Shaping an antibody against a liverwort Copia-like domain

The starting design is an antibody Fv that sets its heavy-chain loops against the target's helices and runs CDR-H3 alongside a loop near the target's N terminus. The target is a retrotransposon Copia-like N-terminal domain-containing protein from Marchantia polymorpha, possibly just one domain of it. All structures and binding effects here are computed, not measured in a laboratory.

Target sequence: MGLAKMEIERFNGKGDFALWRQRMKAILVQMKISKTIDPEAKHAESITAEDKAEMNELAYSTIGLYLGDKVLREVANEKTAIGVWAKL

Starting design: VH: QVQLVQSGAEVKKPGASVKVSCKASGYISTVDQISWVRQAPGQGIEWMGWIYLSASITNYAQKVQGRVTMTTDRSTSTAYMDLRSLRSDDTAVYYCAREGVDEEGDKVTLSGIDVWGQGTTVTVSS VL: DVVMTQSPLSLPVTLGQPASISCRSSQSLQNIDGINFLNWFQQRPGQSPRRLIYKASKRASGVPDRFSGSGSGTDFTLKISRVEAEDVGFYYCMQDLFEPYTFGGGTKVEIK

Co-folded model of the target and the binder:
Amino acid sequence: MGLAKMEIERFNGKGDFALWRQRMKAILVQMKISKTIDPEAKHAESITAEDKAEMNELAYSTIGLYLGDKVLREVANEKTAIGVWAKL
Amino acid sequence: QVQLVQSGAEVKKPGASVKVSCKASGYISTVDQISWVRQAPGQGIEWMGWIYLSASITNYAQKVQGRVTMTTDRSTSTAYMDLRSLRSDDTAVYYCAREGVDEEGDKVTLSGIDVWGQGTTVTVSS
Amino acid sequence: DVVMTQSPLSLPVTLGQPASISCRSSQSLQNIDGINFLNWFQQRPGQSPRRLIYKASKRASGVPDRFSGSGSGTDFTLKISRVEAEDVGFYYCMQDLFEPYTFGGGTKVEIK
């Protein structure tokens, strides 16, 4: 399954955060970028710093797609996918 | 308003490689995927794989695994498909196609392939 | 791989009359949320494919309302309520729930 093969309602600070988080993580796994939100992750040695930065940018953008405007404003100062993920 | 413009037709001999480009213009989201698809005369349409335009993350169809490499150049919003060890049965029109996001209120899903390039004819002959 | 079977393979129609194309999949195309990942594309002679329908029944932007899609699970239908001369060409169903994405064999629509 690829990106958004699940229907996810944007998280606006209310509702079932645990379900949203579980589905969001599943999407990042399907996109092959779940390591971007895992502080203990180890990347293959063939993965360049540029590749990691691109993966982070993709993950950051994807998470932001699934956030409502209020929550987006609350995490606006976070610059990384893991930073946004942790602040949620 | 999204447009995909592909490189021109190619004539190749068996054993050679071909690299087709696909330049995206208009509104492009960071999360958009580019799929590559080919259509051979009398053989229908075959999906070859996808790549994210903003990252070198790919998934290849098993039938072409090992012979295909998909890449991107973010500075030019261009995706590339490189098919190696060409055979006569690789003769086809090759398309790039975008898969974007479908939003219905606050609900978000994948919209499916929604924009196709004009196609690139690749002819493999001795 | 999910096998997609279209019928008929050739569909001669009279201008102004309805047309109906069937697509069956070897596996359910319905995801956990009940969304059917089935698409219909039109390919006019000499042109690249154009999306008509996605998610089984949603009409793509700019597609005339004479085109409609229906069905769920493994059985899907594309209908043209009144065929026009510009509707000549090939029609393909495609599933994008499972990788590899797979297409039906196509249906040639022509005016008789």

Numbering runs sequentially along each chain, without an antibody numbering scheme. Antibody residues are marked heavy or light, and all others belong to the target.

Heavy CDR-H1 and CDR-H2 cover a largely nonpolar patch that includes Met31, Met55 and Leu58. Heavy CDR-H3 pairs backbone to backbone with Ile8 and Arg10, while the light chain meets Lys5, Glu7 and Arg23. Each mutant is built from the best design so far, the incumbent, and compared with it.

1. What is the expected binding outcome of heavy G105L with light D33F? Predicted binding is greatly diminished. In the incumbent, heavy Gly105 in CDR-H3 hydrogen-bonds to Arg10 through its backbone, and light Asp33 in CDR-L1 forms a salt bridge with Arg23. The mutant cannot be placed reliably, so its contacts are unknown. Phenylalanine cannot supply the charge, and leucine may not tolerate a backbone shape open to glycine, but either change could be responsible.

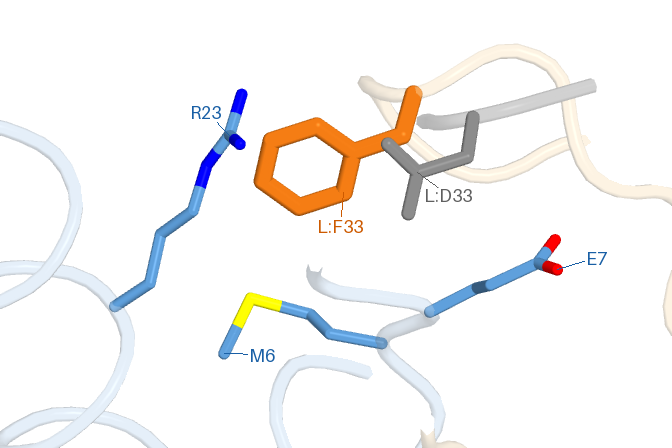
Light D33F is shown near the target's Met6, Glu7 and Arg23, with the old side chain gray, the new one orange and target residues blue. These views use one predicted model apiece and draw its polar contacts as dashes; the text goes by what most predictions agree on, which may be fewer bonds.

2. Do light D33W and light E99Q reduce predicted binding? Yes, they reduce it. Light Trp33 rests against Met6 and Arg23, giving up the salt bridge and a hydrogen bond to the Glu7 backbone. Light position 99 in CDR-L3 only grazes the target's N terminus with either side chain. The likelier cause is therefore the trade of a charge pair for aromatic bulk.

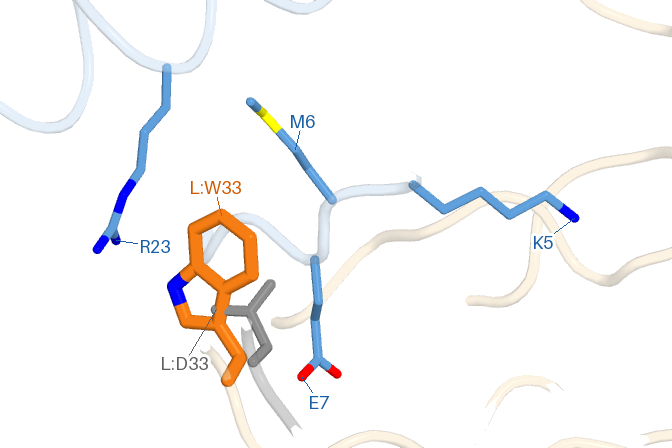
Light D33W is shown with the target's Lys5, Met6, Glu7 and Arg23.

3. Heavy T30H, heavy D106W and light L97I would impair recognition of the target: true? True, recognition is predicted to suffer. Heavy Trp106 in CDR-H3 keeps the backbone pairing with Arg10 and reaches Asn12 and Gly68, but loses the aspartate's salt bridge to Arg10. In CDR-H1, heavy His30 only brushes Leu58 and Ser61, where threonine sat snugly. Light position 97 stays marginal. Both heavy changes plausibly cost something.

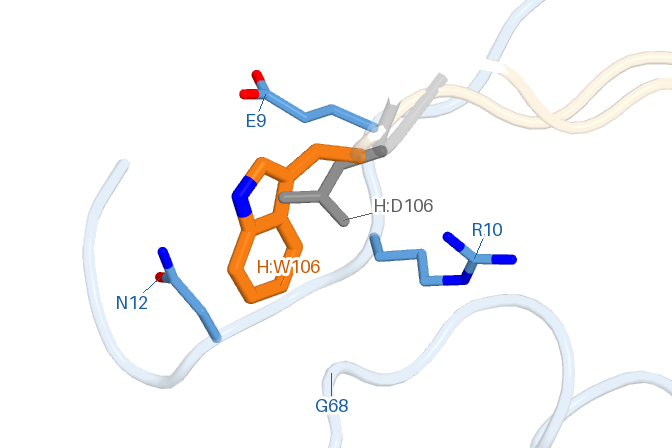
Heavy D106W is shown with the target's Glu9, Arg10, Asn12 and Gly68.

4. What is heavy V31L with heavy A55N expected to do to binding? Probably diminish it. Heavy Val31 in CDR-H1 nestles against Leu58, Ser61 and Thr62, whereas the longer leucine meets Leu65 instead. In CDR-H2, heavy position 55 shifts from Glu54 to Leu58. The heavy Thr58 hydrogen bond to Lys32 and the heavy Asp106 salt bridge also disappear, suggesting that the larger side chains unsettle the wider fit.

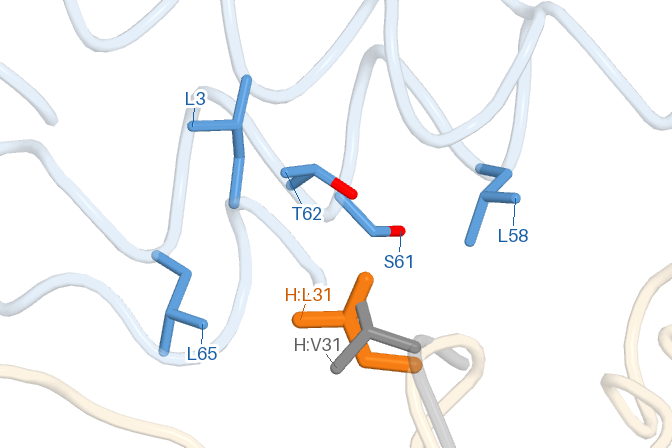
Heavy V31L is shown with the target's Leu3, Leu58, Ser61, Thr62 and Leu65.

5. Do heavy I57T and heavy T109S weaken binding in the model? No, predicted binding holds about level. Heavy Thr57 in CDR-H2 keeps Met55 but lets go of Lys32 and Ile33, while heavy Ser109 in CDR-H3 still lies against Glu7. Heavy Trp50 gains contact with Met31 and heavy Asn59 hydrogen-bonds to Lys32, which may offset the loss. With no gain, the incumbent stays.

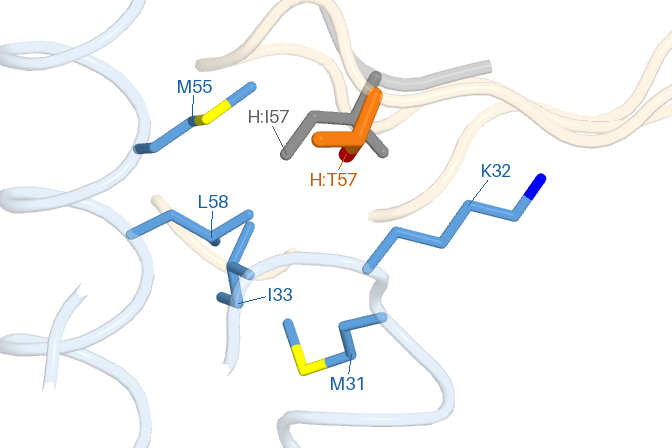
Heavy I57T is shown with the target's Met31, Lys32, Ile33, Met55 and Leu58.

6. Is it true that heavy S111F with light I35V would impair recognition? Not true; recognition is expected to improve. Heavy Ser111 in CDR-H3 has no lasting contact, but phenylalanine reaches Met31 and its backbone hydrogen-bonds to Lys5. Light Val35 in CDR-L1 touches Glu7 as isoleucine did, and light Lys55 gains a salt bridge to that residue. An aromatic ring against methionine is an appealing explanation, though the changes are not tested separately. Both carry forward in the new incumbent.

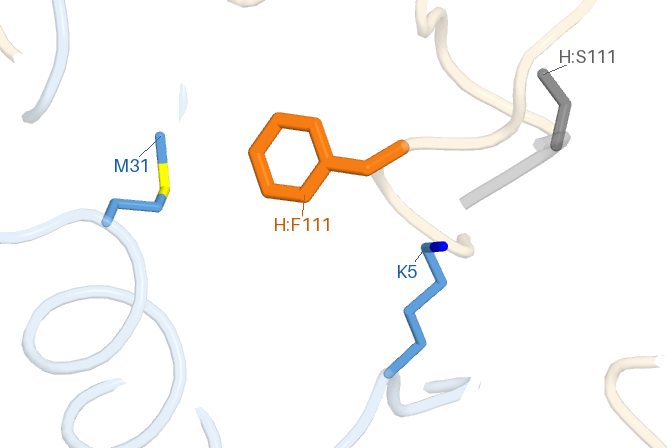
Heavy S111F is shown with the target's Lys5 and Met31, the earlier binder overlaid on the mutant's pose.

7. How is binding expected to respond to heavy A55R with heavy D106Y? It probably falls sharply. Heavy Tyr106 keeps the backbone pairing and leans on Arg10, but cannot form the salt bridge. Heavy Arg55 presses against Glu54 and Met55, where alanine made only light contact, yet forms no charge pair with the glutamate. Extra bulk appears to be a poor substitute for the lost charge.

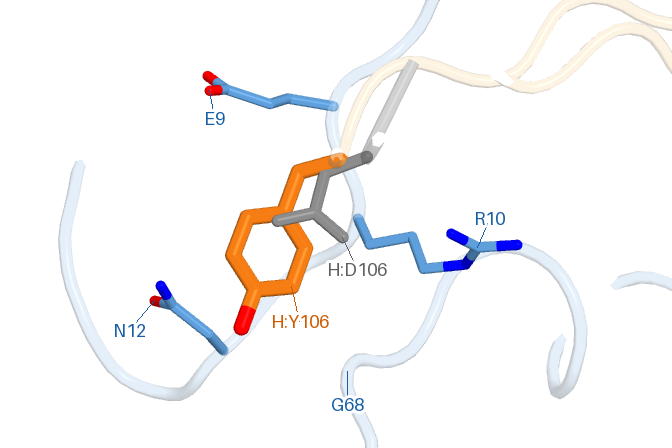
Heavy D106Y is shown with the target's Glu9, Arg10, Asn12 and Gly68.

8. Do heavy T30I, heavy I57V and light D33E lower predicted binding? No, they raise it. Heavy Ile30 offers Glu57 and Leu58 a more hydrophobic surface than threonine. Heavy Val57 touches both Lys32 and Met55, where the incumbent's isoleucine holds only Lys32. Light Glu33 preserves the Arg23 salt bridge, and heavy Tyr52 gains a hydrogen bond to the Met31 backbone. Better nonpolar fit with the charge intact may explain the gain. All three changes join the incumbent.

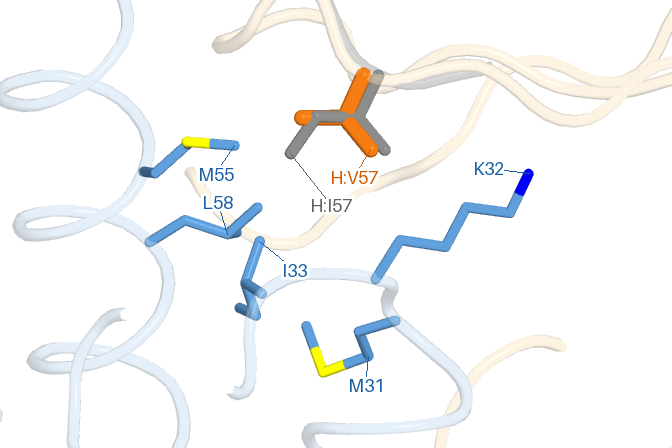
Heavy I57V is shown with the target's Met31, Lys32, Ile33, Met55 and Leu58.

9. Heavy D106N with light E33D would impair recognition: true? True, according to the prediction. Heavy Asn106 removes a like-charge encounter with Glu9 and hydrogen-bonds to the Arg10 backbone, but forfeits the salt bridge. Light Asp33 still pairs with Arg23. Since asparagine is nearly the size of aspartate, the result suggests that charge matters at heavy 106, although the shorter light side chain may contribute.

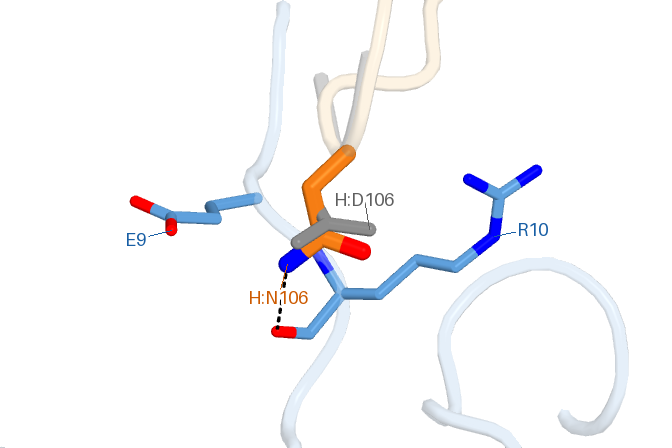
Heavy D106N is shown with the target's Glu9 and Arg10.

10. What is the expected outcome of heavy F111I with light F37A? Binding is predicted to be much weaker. Heavy Ile111 loses both the Met31 contact and the backbone hydrogen bond to Lys5. Light Phe37 in CDR-L1 lies against Lys5, which alanine scarcely reaches. Heavy Glu99 gains a salt bridge to that lysine, but this apparently cannot make up for removing two rings from its surroundings.

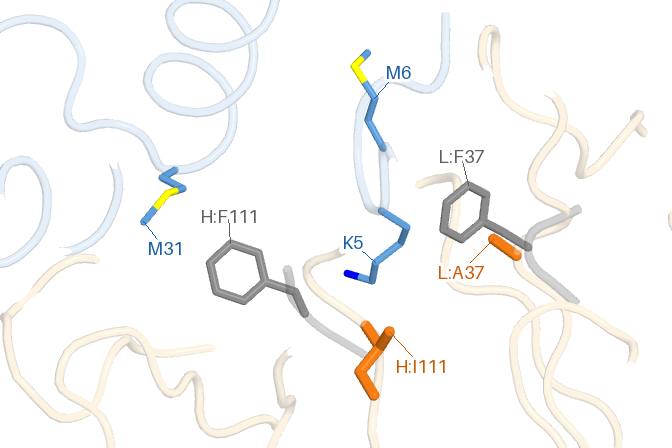
Heavy F111I and light F37A are shown with the target's Lys5, Met6 and Met31.

11. Do heavy D106R and heavy L110Y reduce computed binding? Yes, they reduce it greatly. Heavy Arg106 retains only the backbone pairing and puts a positive charge near Arg10. In CDR-H3, heavy Leu110 contacts Met31 and Tyr66, whereas tyrosine meets Leu3 and hydrogen-bonds to Lys5. Charge reversal and displaced hydrophobic packing could each account for the drop.

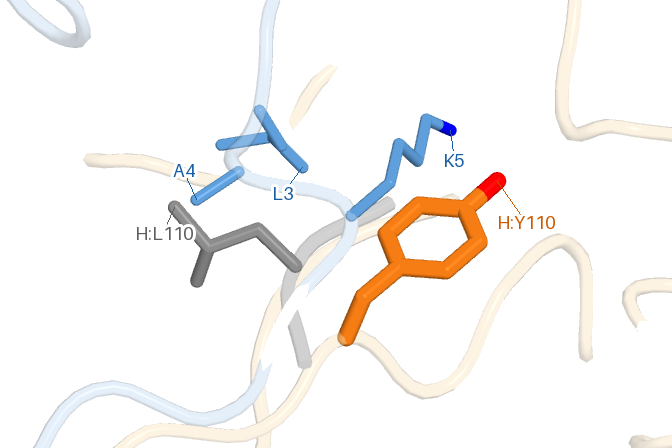
Heavy L110Y is shown with the target's Leu3, Ala4 and Lys5, the earlier binder overlaid on the mutant's pose.

12. Is it true that heavy Y52F with heavy G112L would impair recognition? Not true; the model has recognition improving. Heavy Phe52 in CDR-H2 stays against Met31 and Leu58, without the tyrosine's hydrogen bond. Heavy position 112 in CDR-H3 only skims Lys5 either way. Heavy Trp50 moves from Lys32 to Met31, and the heavy Val108 backbone gains a hydrogen bond to Tyr66. The nonpolar patch may prefer a plain ring, or leucine may steady the loop; the contacts do not settle it. This mutant becomes the incumbent.

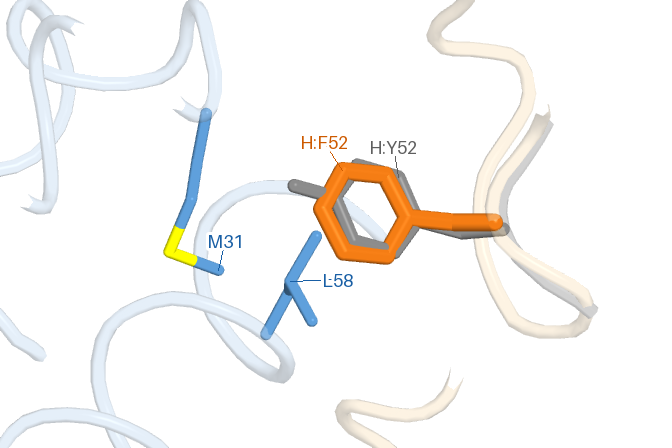
Heavy Y52F is shown with the target's Met31 and Leu58.

13. What is expected of heavy F52Y with heavy V57Y? Modelled binding is far poorer. Heavy Tyr52 touches the same residues as phenylalanine. Heavy Tyr57 spreads over Ile33, Met55 and Leu58 and hydrogen-bonds to the Asp51 backbone, but leaves Lys32. Heavy Thr58 loses its hydrogen bond to Lys32, and heavy Val31 and heavy Trp50 lose packing. Earlier incumbents tolerate heavy Tyr52, so crowding at heavy 57 seems the larger problem.

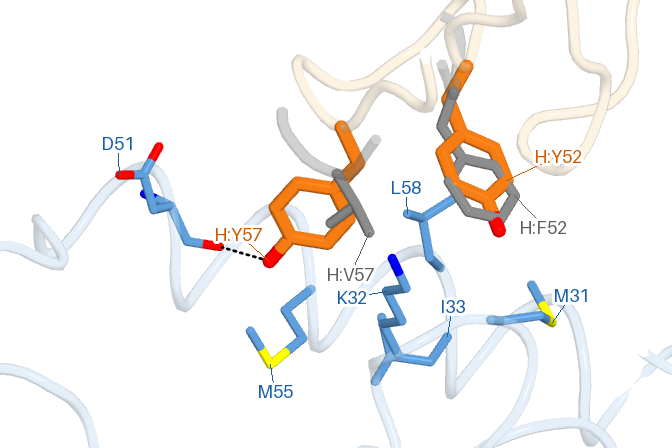
Heavy V57Y and heavy F52Y are shown with the target's Met31, Lys32, Ile33, Asp51, Met55 and Leu58.

14. Do heavy V57T and light D96E weaken predicted binding? Yes, they weaken it. Heavy Thr57 keeps Lys32 but loses Met55. In CDR-L3, light Glu96 retains a backbone hydrogen bond to Lys5 but loses the aspartate's packing and salt bridge. Because an earlier mutant with heavy Thr57 holds level, suspicion falls more on the longer acid, which may not fit around the lysine.

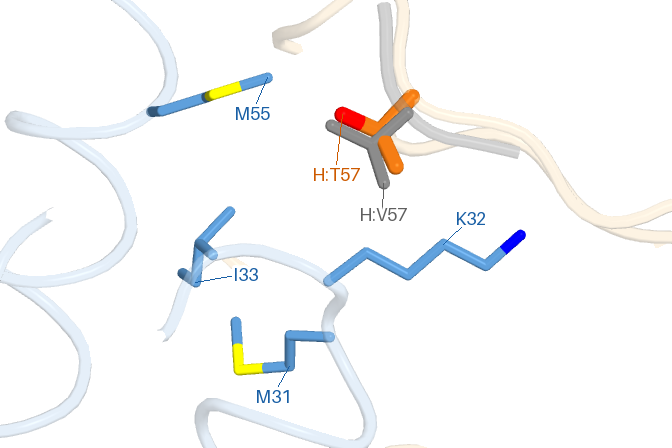
Heavy V57T is shown with the target's Met31, Lys32, Ile33 and Met55.

15. Heavy V108M with heavy T109L would impair recognition: true? True, recognition is modelled as poorer. In CDR-H3, heavy Met108 keeps the valine's contacts with Ile8, Arg10 and Tyr66 and adds Leu65. Heavy Leu109 meets Met6 and Glu7 instead of Lys5. Elsewhere, packing is lost at Ser61, Glu7 and Ala4. The contacts give no clear cause, though valine and threonine, branched near the backbone, may better support an extended strand.

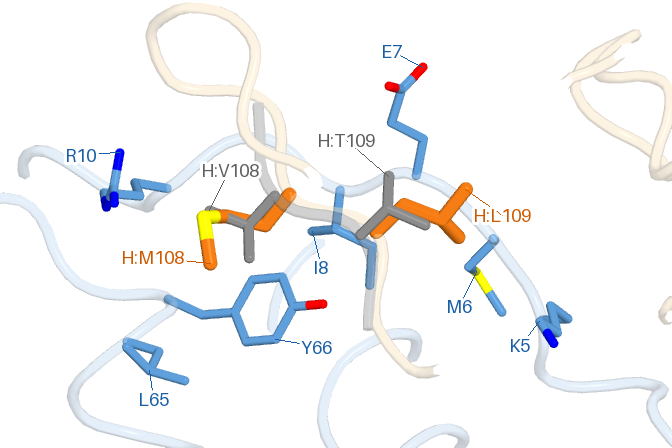
Heavy V108M and heavy T109L are shown with the target's Lys5, Met6, Glu7, Ile8, Arg10, Leu65 and Tyr66.

The best design overall is mutant 12, which has a confidently modelled interface and is predicted to bind far better than the start. It carries heavy T30I, Y52F, I57V, S111F and G112L, plus light D33E and I35V.

Final design: VH: QVQLVQSGAEVKKPGASVKVSCKASGYISIVDQISWVRQAPGQGIEWMGWIFLSASVTNYAQKVQGRVTMTTDRSTSTAYMDLRSLRSDDTAVYYCAREGVDEEGDKVTLFLIDVWGQGTTVTVSS VL: DVVMTQSPLSLPVTLGQPASISCRSSQSLQNIEGVNFLNWFQQRPGQSPRRLIYKASKRASGVPDRFSGSGSGTDFTLKISRVEAEDVGFYYCMQDLFEPYTFGGGTKVEIK

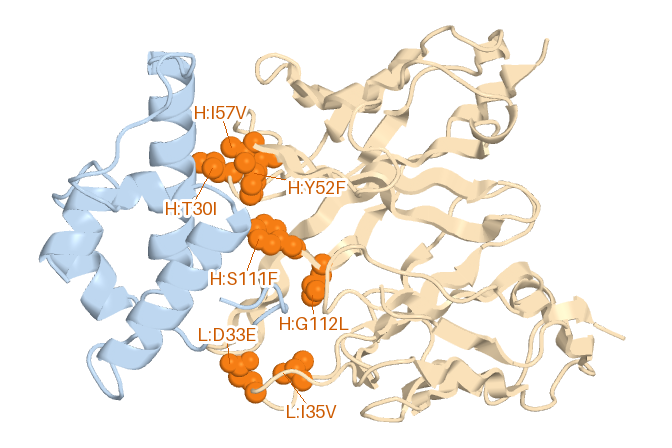
The whole final complex is shown with the target pale blue, the binder pale orange and the side chains that differ from the start as orange spheres.

What does this target want from a binder? Every mutant combines changes, so the lessons for single positions are inferences. On the helical patch around Met31, Met55 and Leu58, the predictions favor closely fitting nonpolar side chains: isoleucine at heavy 30, valine at heavy 31 and 57, alanine at heavy 55, and phenylalanine at heavy 52 and 111. Along the N-terminal loop, they favor preserving the backbone contacts of heavy Gly105, Asp106 and Val108, with heavy Leu110 against Tyr66 and light Phe37 against Lys5.

They also favor acidic partners for the target's basic residues: heavy Asp106 for Arg10, light Glu33 for Arg23, and light Asp96, at that length, for Lys5. The things to avoid are trading those acids for neutral, aromatic or positive side chains, stripping the rings from around Lys5, and adding bulk at heavy 31, 55, 57, 108 or 109, even where it creates new contacts.